Mutating a Nanobody Against a HigA Family Antidote Protein

The surface covered by this nanobody (VHH) combines helices with adjoining loops and presents acidic side chains beside a hydrophobic patch. It belongs to an addiction module antidote protein of the HigA family from Bacteroidales, and the sequence used may be a single domain of that protein. All structures and binding outcomes here are computed, and none is measured in an experiment.

Target sequence: MNELTAYIPTHPGAVIKEELEYRQISQKKFAELVSMPYSMLNEILNGKRPVSAEFALSVEAALGISADLLGRMQTRYNFTLARKDQKTLARLDAIRNICASLL

Starting nanobody: DVQLVESGGGLVQPGGSLRLSCAASGRTDSIAYMGWFRQAPGKAREFVVAIRIKSTPYDAVSLEGRFTISRDNAKNTVYLQINSLRPEDTAVYYCASANSRSFAALTSPSGIDYWGQGTLVTVSS

Here is the predicted structure of the unmutated complex.
Amino acid sequence: MNELTAYIPTHPGAVIKEELEYRQISQKKFAELVSMPYSMLNEILNGKRPVSAEFALSVEAALGISADLLGRMQTRYNFTLARKDQKTLARLDAIRNICASLL
Amino acid sequence: DVQLVESGGGLVQPGGSLRLSCAASGRTDSIAYMGWFRQAPGKAREFVVAIRIKSTPYDAVSLEGRFTISRDNAKNTVYLQINSLRPEDTAVYYCASANSRSFAALTSPSGIDYWGQGTLVTVSS
């Protein structure tokens, strides 16, 4: 039993995907609706591509999901993953060391 | 129908933490999600966090990492943990429930079926 595992925030694409499933709108149909290539939409809905502001506004217009919320979710997702990335952590330590020596 | 009872509000210092609870009673079998909204003086009621009551790949949706939601598996009770409190977090916090499984219901007060009475959280120095 390991109920306290590393938290990964919800990618906003996942909630858009769930809404489409709930309304029984296929991803192919929705891609046509928002004038987006199906493969690009699929990547967004599977968390492989970020939700842009323009796409978030299209989703708001089509599905009523707040574009502001989608944008905030994407930002939180990006920072949470970046803050856990070991290459990023190492680079930030190097930056801090350089800047500390310049003071 | 559904009754939502909040508790845990109060006066806290900046940087502190607070845990709010919300117990649901009545016809709770149709609840699809529970969550929290807040309303600061002179502002619109805004979404804070929600958790889906039924099984899904994604149990909770949160606006900020400082807000986390959990539930008691044995009860229709959810908890809002607020960390690193700031003066701008001062607001009346409302428990909310919705029977709709639409995600749009999570982001708009108009999608909410039942509200609690609200509990005041005041953050002051």

Residues are numbered sequentially along each chain, without an antibody numbering scheme. At the start, the binder's CDR2 loop meets target Thr10, Ala14 and Glu18. Its CDR3 loop lies against target Glu19, Tyr22 and the patch formed by Val15, Ile65 and Leu69, and its framework adds further contacts. Each candidate is made from the best design so far, the incumbent, and compared with it. Mutations always refer to the binder.

1. In silico, S102K+A104V should lower affinity for the target. In the incumbent's CDR3, Ser102 hydrogen-bonds to target Glu19 and rests against target Tyr22, while Ala104 lies on target Gly64. Both replacements are bulkier and may crowd these sites. The candidate has no reliable docking position, however, and the two effects cannot be separated. The starting design remains the incumbent.

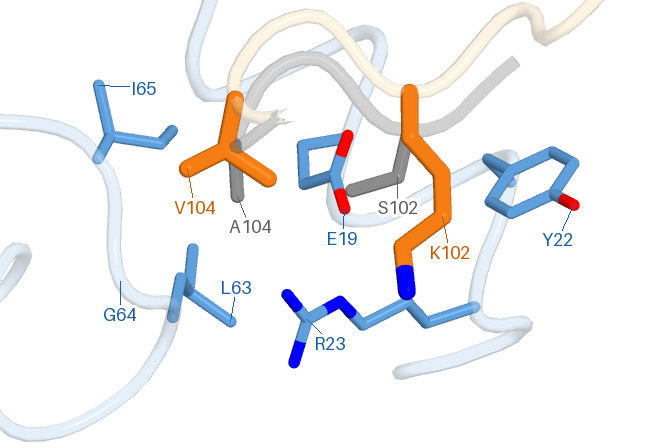
S102K+A104V near target Glu19, Tyr22 and Gly64, with old side chains in gray, new ones in orange and target residues in blue. Dashes in these pictures mark polar contacts in a single prediction; a bond that most other predictions lack is treated as absent in the text.

2. When S102A is applied, binding is predicted to weaken. Alanine removes only the hydroxyl that binder Ser102 offers to target Glu19, yet the model can no longer place the nanobody with confidence. Since alanine adds no bulk, the missing hydrogen bond is the likely cause. Serine stays.

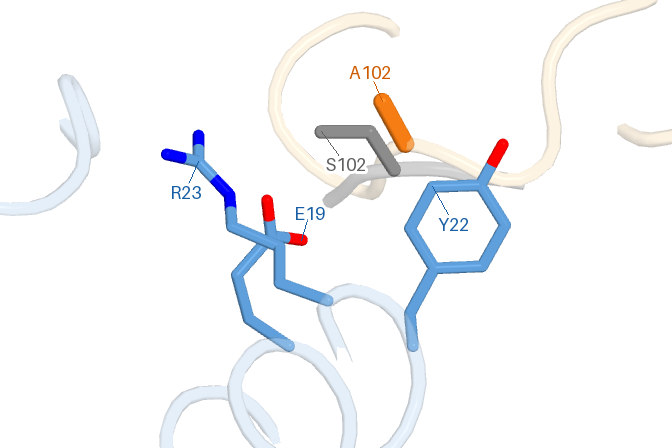
S102A, superimposed on the incumbent's pose, beside target Glu19, Tyr22 and Arg23.

3. F103I leaves predicted complex formation about the same. Like the phenylalanine it replaces, binder Ile103 contacts target Val15 and Ile65 and hydrogen-bonds through its backbone to target Glu19, though it does not reach Leu69. Elsewhere, binder Tyr33 gains a hydrogen bond to target Glu18, and binder Tyr58 leaves target Thr10 and Ala14. The patch apparently accepts a nonaromatic hydrophobic group, but with no advantage the incumbent stands.

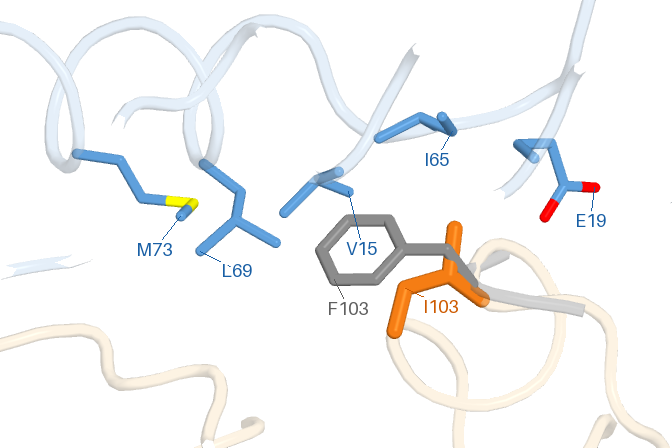
F103I among target Val15, Glu19, Ile65 and Leu69.

4. In silico, A98L should raise affinity greatly. Neither alanine nor leucine at this CDR3 position makes a steady contact with the target, so the effect is presumably indirect, perhaps through better support of the loop. Binder Tyr33 gains a hydrogen bond to target Glu18, and binder Ser100 settles against target Tyr22. Binder Tyr58 exchanges target Thr10 and Ala14 for Leu4, while binder Phe47 leaves target Leu69. This candidate becomes the incumbent.

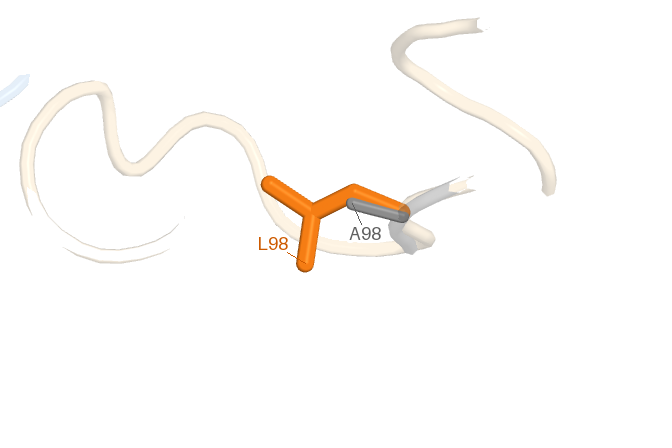
A98L with the two binders superimposed and no target residue near enough to draw.

5. With D59K, contact with the target is expected to weaken. Asp59 in CDR2 only grazes target Ala6, Ile8 and Thr10, and the lysine instead brushes target Glu18. Binder Phe47 regains target Leu69, but binder Ser100 loses target Tyr22. The longer, positive side chain seems to turn away from the target's N-terminal loop without finding enough in return. Aspartate is retained.

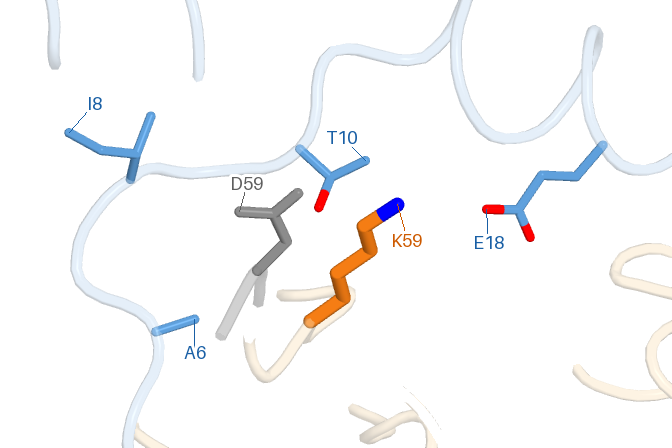
D59K with target Ala6, Ile8, Thr10 and Glu18.

6. For Y33S+F103L, the predicted consequence is a large loss. The incumbent's Tyr33, in CDR1, hydrogen-bonds to target Glu18, and its Phe103 now sits against target Val15, Ile65 and Met73. The candidate yields no dependable pose. Serine is probably too short to replace the tyrosine, and leucine may fit the patch differently, but this pairing cannot apportion the loss. Neither mutation is kept.

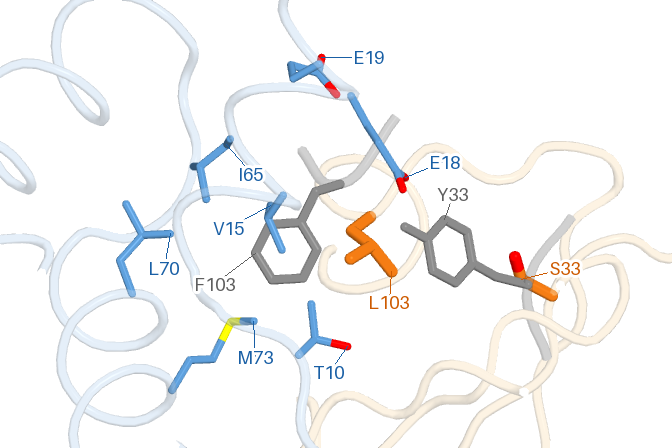
Y33S+F103L near target Val15, Glu18, Ile65 and Met73.

7. In silico, R101P should raise affinity for the target. Binder Arg101 makes only glancing contact with target Glu18, despite their opposite charges, whereas proline fits against both Glu18 and Tyr22. Binder Tyr33 also packs against Glu18, and binder Ile51 and Tyr58 meet target Tyr7. The compact ring probably suits this surface and may also stiffen CDR3. Proline joins Leu98 in the new incumbent.

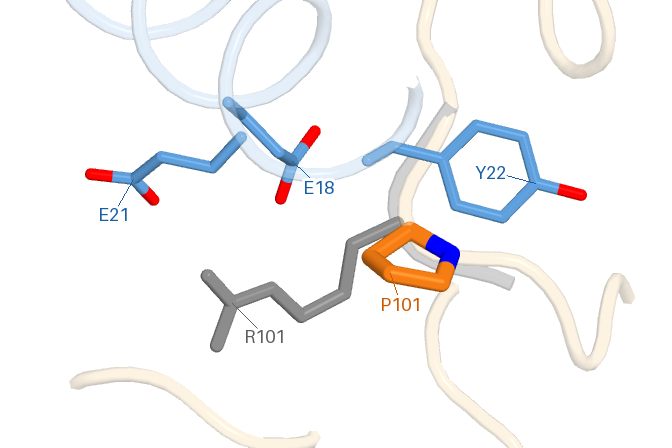
R101P beside target Glu18, Glu21 and Tyr22.

8. When A32P is applied, binding is predicted to weaken. This CDR1 position has no lasting contact with the target as either residue, so the contacts do not explain the result. Proline may constrain the backbone unfavorably next to binder Tyr33. Alanine stays.

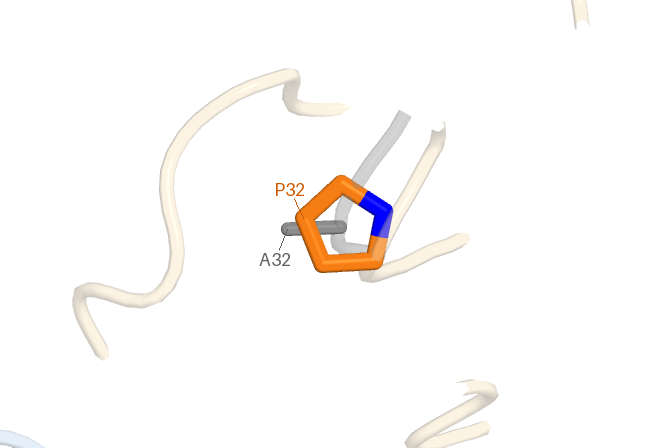
A32P, with no target residue close enough to show.

9. I53L+S55A brings a predicted gain in complex formation. Neither CDR2 position touches the target steadily before or after, and no contacts change elsewhere. An effect on the loop that carries binder Arg52 is conceivable, but the cause is unresolved and neither mutation can be credited alone. Both pass into the new incumbent.

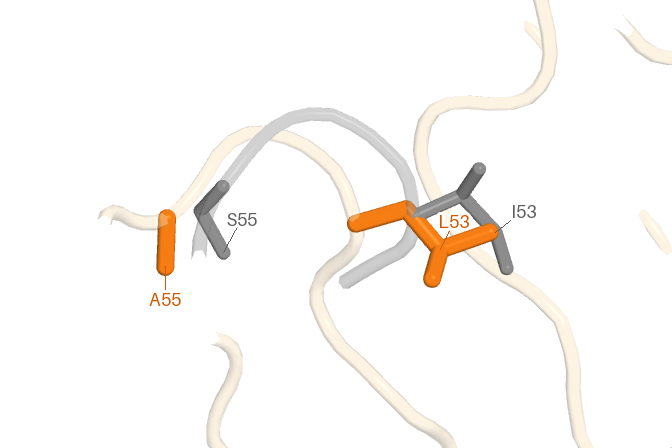
I53L+S55A, with no target residue within drawing range.

10. In silico, L53G+P101E should lower affinity sharply. Binder position 53 remains out of contact, but Glu101 gives up the proline's packing on target Glu18 and Tyr22 and puts a negative charge near Glu18. Binder Ile51 and Tyr58 lose target Tyr7 and binder Arg52 loses target Thr10, although binder Ser70 meets target Glu3. Charge repulsion is a plausible cause, and glycine may also loosen CDR2. The incumbent is unchanged.

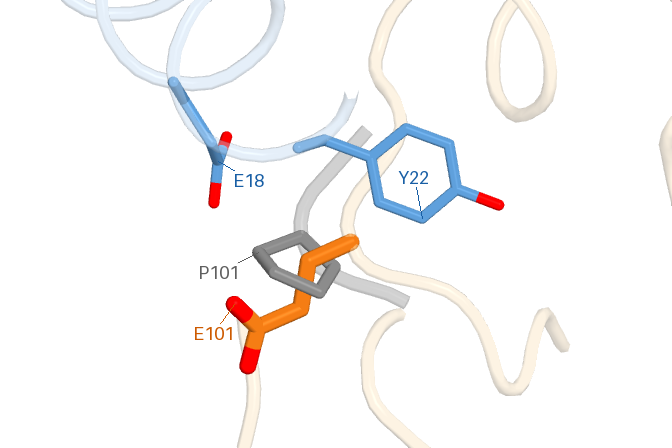
P101E beside target Glu18 and Tyr22.

11. With N99K, contact with the target is expected to weaken. Neither side chain at this CDR3 position engages the target steadily. Binder Ser100 gains a hydrogen bond to target Tyr22, while the backbone of binder Val61 loses one to target Thr10. This exchange does not clearly account for the decline. Asparagine is retained.

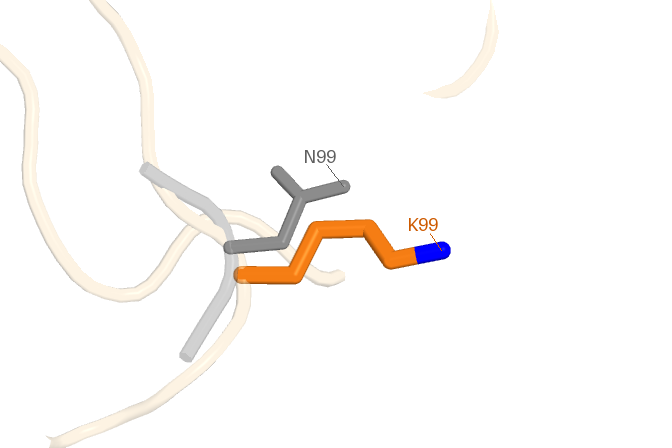
N99K, with no target residue near enough to appear.

12. S100V makes essentially no difference to predicted complex formation. Serine and valine at binder position 100 both lie against target Tyr22, and the other contacts persist. The site appears to accept a small side chain whether it is polar or not. The incumbent keeps its serine.

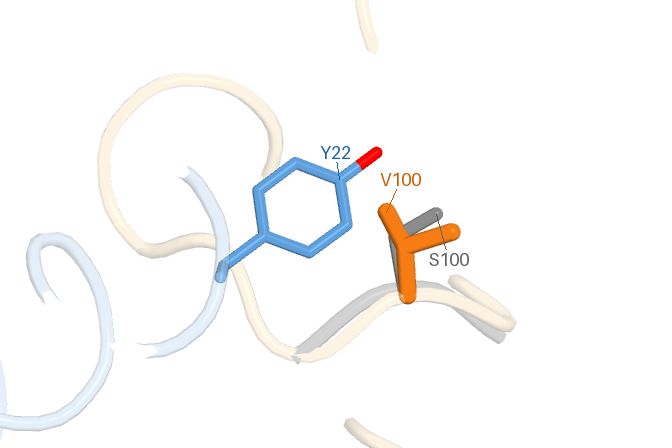
S100V next to target Tyr22.

13. In silico, D59K+S102Y should lower affinity greatly. The incumbent's Asp59 now packs against target Ile8 and Thr10 and hydrogen-bonds to Thr10, and lysine trades these contacts for a salt bridge with target Glu18. Binder Tyr102 lies against target Glu19, Tyr22 and Arg23 but lacks the serine's hydrogen bond to Glu19. The pose shifts: binder Tyr33 loses target Glu18, and binder Arg38 approaches the like-charged target Arg76. Both mutations may contribute, and the new salt bridge evidently does not compensate. Neither is kept.

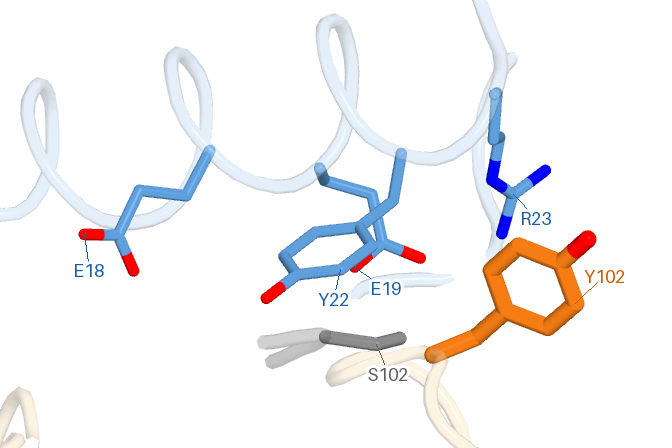
S102Y among target Glu18, Glu19, Tyr22 and Arg23.

14. When P101H is applied, binding is predicted to weaken. Histidine only skims target Glu18 and Tyr22, where proline fits closely. The binder's framework gains contacts with target Glu3 and Leu4, but binder Ile51, Asp59 and Val61 lose contacts with target Tyr7, Ile8 and Thr10, respectively. Together with arginine and glutamate, histidine suggests that larger polar side chains suit this position less well than proline, which stays.

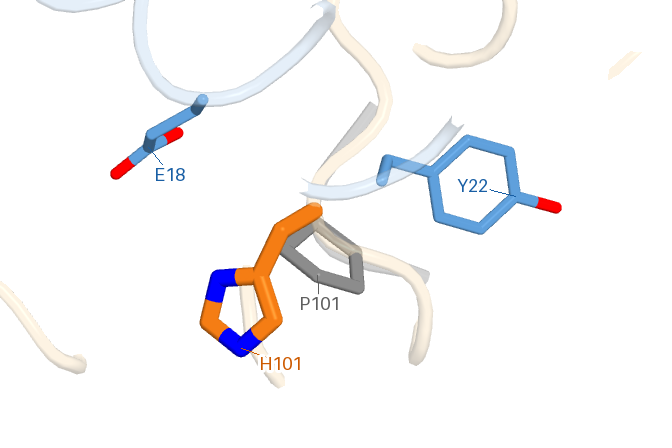
P101H alongside target Glu18 and Tyr22.

15. For R52Y, the predicted consequence is a large loss. Binder Arg52 packs against target Thr10 and forms a salt bridge with target Glu18, which the neutral tyrosine hardly reaches. Binder Tyr33 also loses Glu18, and binder Ile51 loses target Tyr7. New contacts with target Leu4 and Leu69 do not make up for this, suggesting that the salt bridge holds the neighboring groups in place. Arginine is retained.

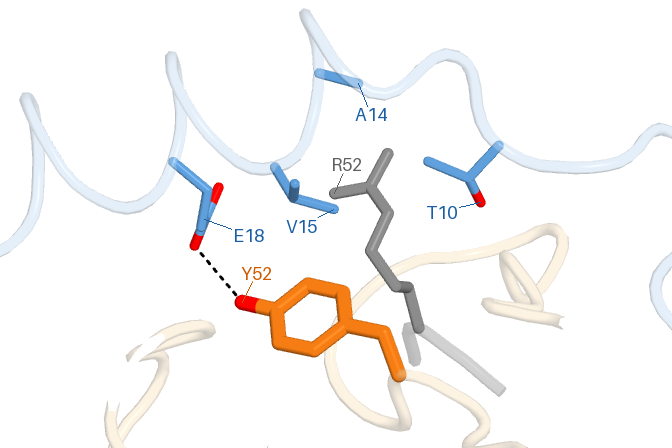
R52Y near target Thr10, Ala14 and Glu18.

16. In silico, Y33L should lower affinity sharply. Binder Tyr33 both packs against target Glu18 and hydrogen-bonds to it, and with leucine no trustworthy pose emerges. Leucine lacks the hydroxyl, while the serine of candidate 6 lacks the reach, so the position probably needs both. Tyrosine stays.

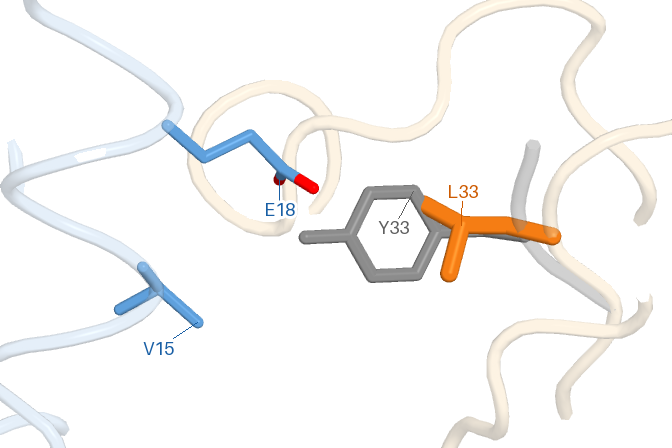
Y33L, superimposed on the incumbent's pose, near target Val15 and Glu18.

17. With R52F, contact with the target is expected to weaken greatly. Binder Phe52 lies against target Glu18 but cannot form a salt bridge, and the contact with target Thr10 disappears. Binder Tyr33 again loses Glu18, and binder Ile51 again loses target Tyr7. Two aromatic replacements with the same result suggest that bulk cannot stand in for arginine's charge and reach. The incumbent stands.

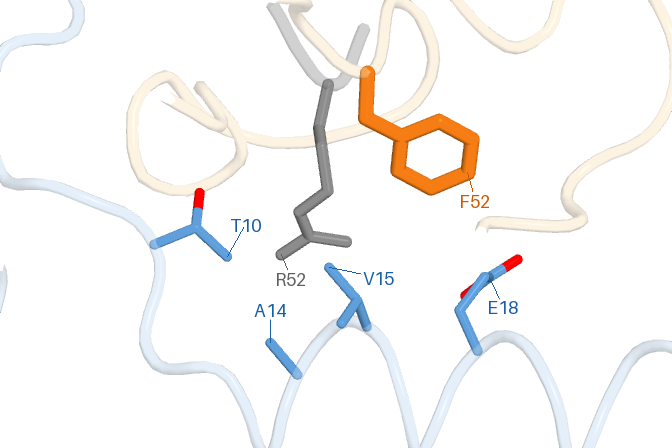
R52F with target Thr10, Ala14, Val15 and Glu18.

18. F103H brings a large predicted loss in complex formation. Binder Phe103 sits among the hydrophobic side chains of target Val15, Ile65 and Met73, and the histidine candidate cannot be docked with confidence. A polar ring is probably costly to bury there. Since isoleucine is tolerated in candidate 3, hydrophobicity seems to matter more than ring shape. Phenylalanine is retained.

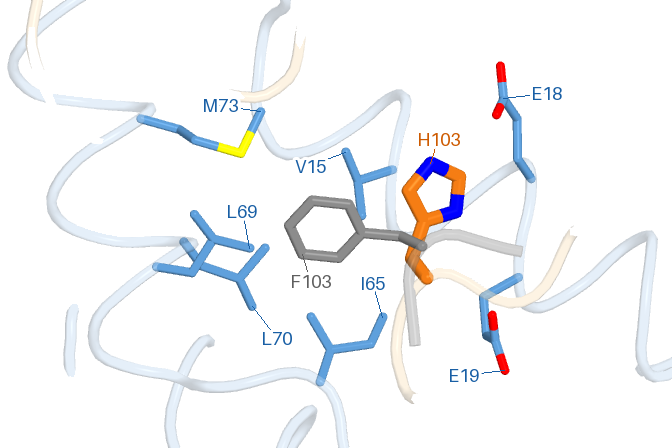
F103H among target Val15, Glu19, Ile65 and Met73.

The best design overall is candidate 9, which carries I53L+S55A+A98L+R101P. Its interface is modelled with confidence, and its predicted binding is far better than that of the starting nanobody.

Final nanobody: DVQLVESGGGLVQPGGSLRLSCAASGRTDSIAYMGWFRQAPGKAREFVVAIRLKATPYDAVSLEGRFTISRDNAKNTVYLQINSLRPEDTAVYYCASLNSPSFAALTSPSGIDYWGQGTLVTVSS

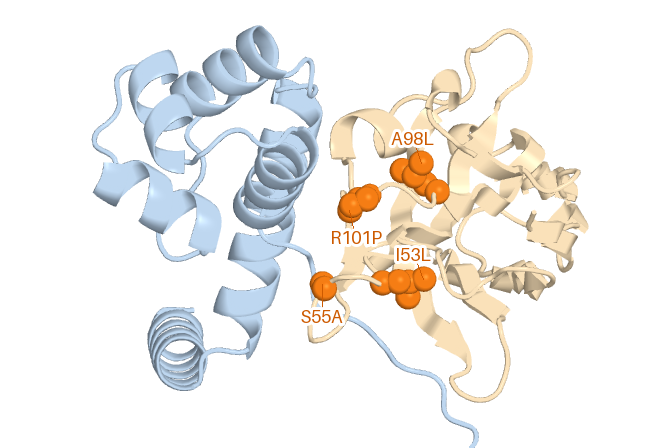
The whole final complex, with the target in pale blue, the binder in pale orange and the side chains that differ from the start as orange spheres.

The predictions favor a binder that gives the target's two central glutamates well-placed partners. Target Glu18 takes a salt bridge from Arg52 and a hydrogen bond from Tyr33, while target Glu19 takes hydrogen bonds from Ser102 and the CDR3 backbone. The target's Val15, Ile65 and Met73 patch calls for a sizeable hydrophobic residue at binder position 103. Target Tyr22 suits compact neighbors, with proline at binder position 101 and serine or valine at 100.

Along the target's N-terminal loop, the models favor binder Asp59 at Ile8 and Thr10. Binder Ile51 and Tyr58 cover target Tyr7, and the framework adds backbone hydrogen bonds, although these contacts are not tested directly. Away from the interface, Leu98 and the pair Leu53 and Ala55 are favored, presumably for their effects on the loops.

The changes to avoid, by these predictions, are aromatic replacements for binder Arg52, removal of the Tyr33 or Ser102 hydroxyl, histidine at 101 or 103, proline at 32, lysine at 59 or 99, and probably a negative charge beside target Glu18.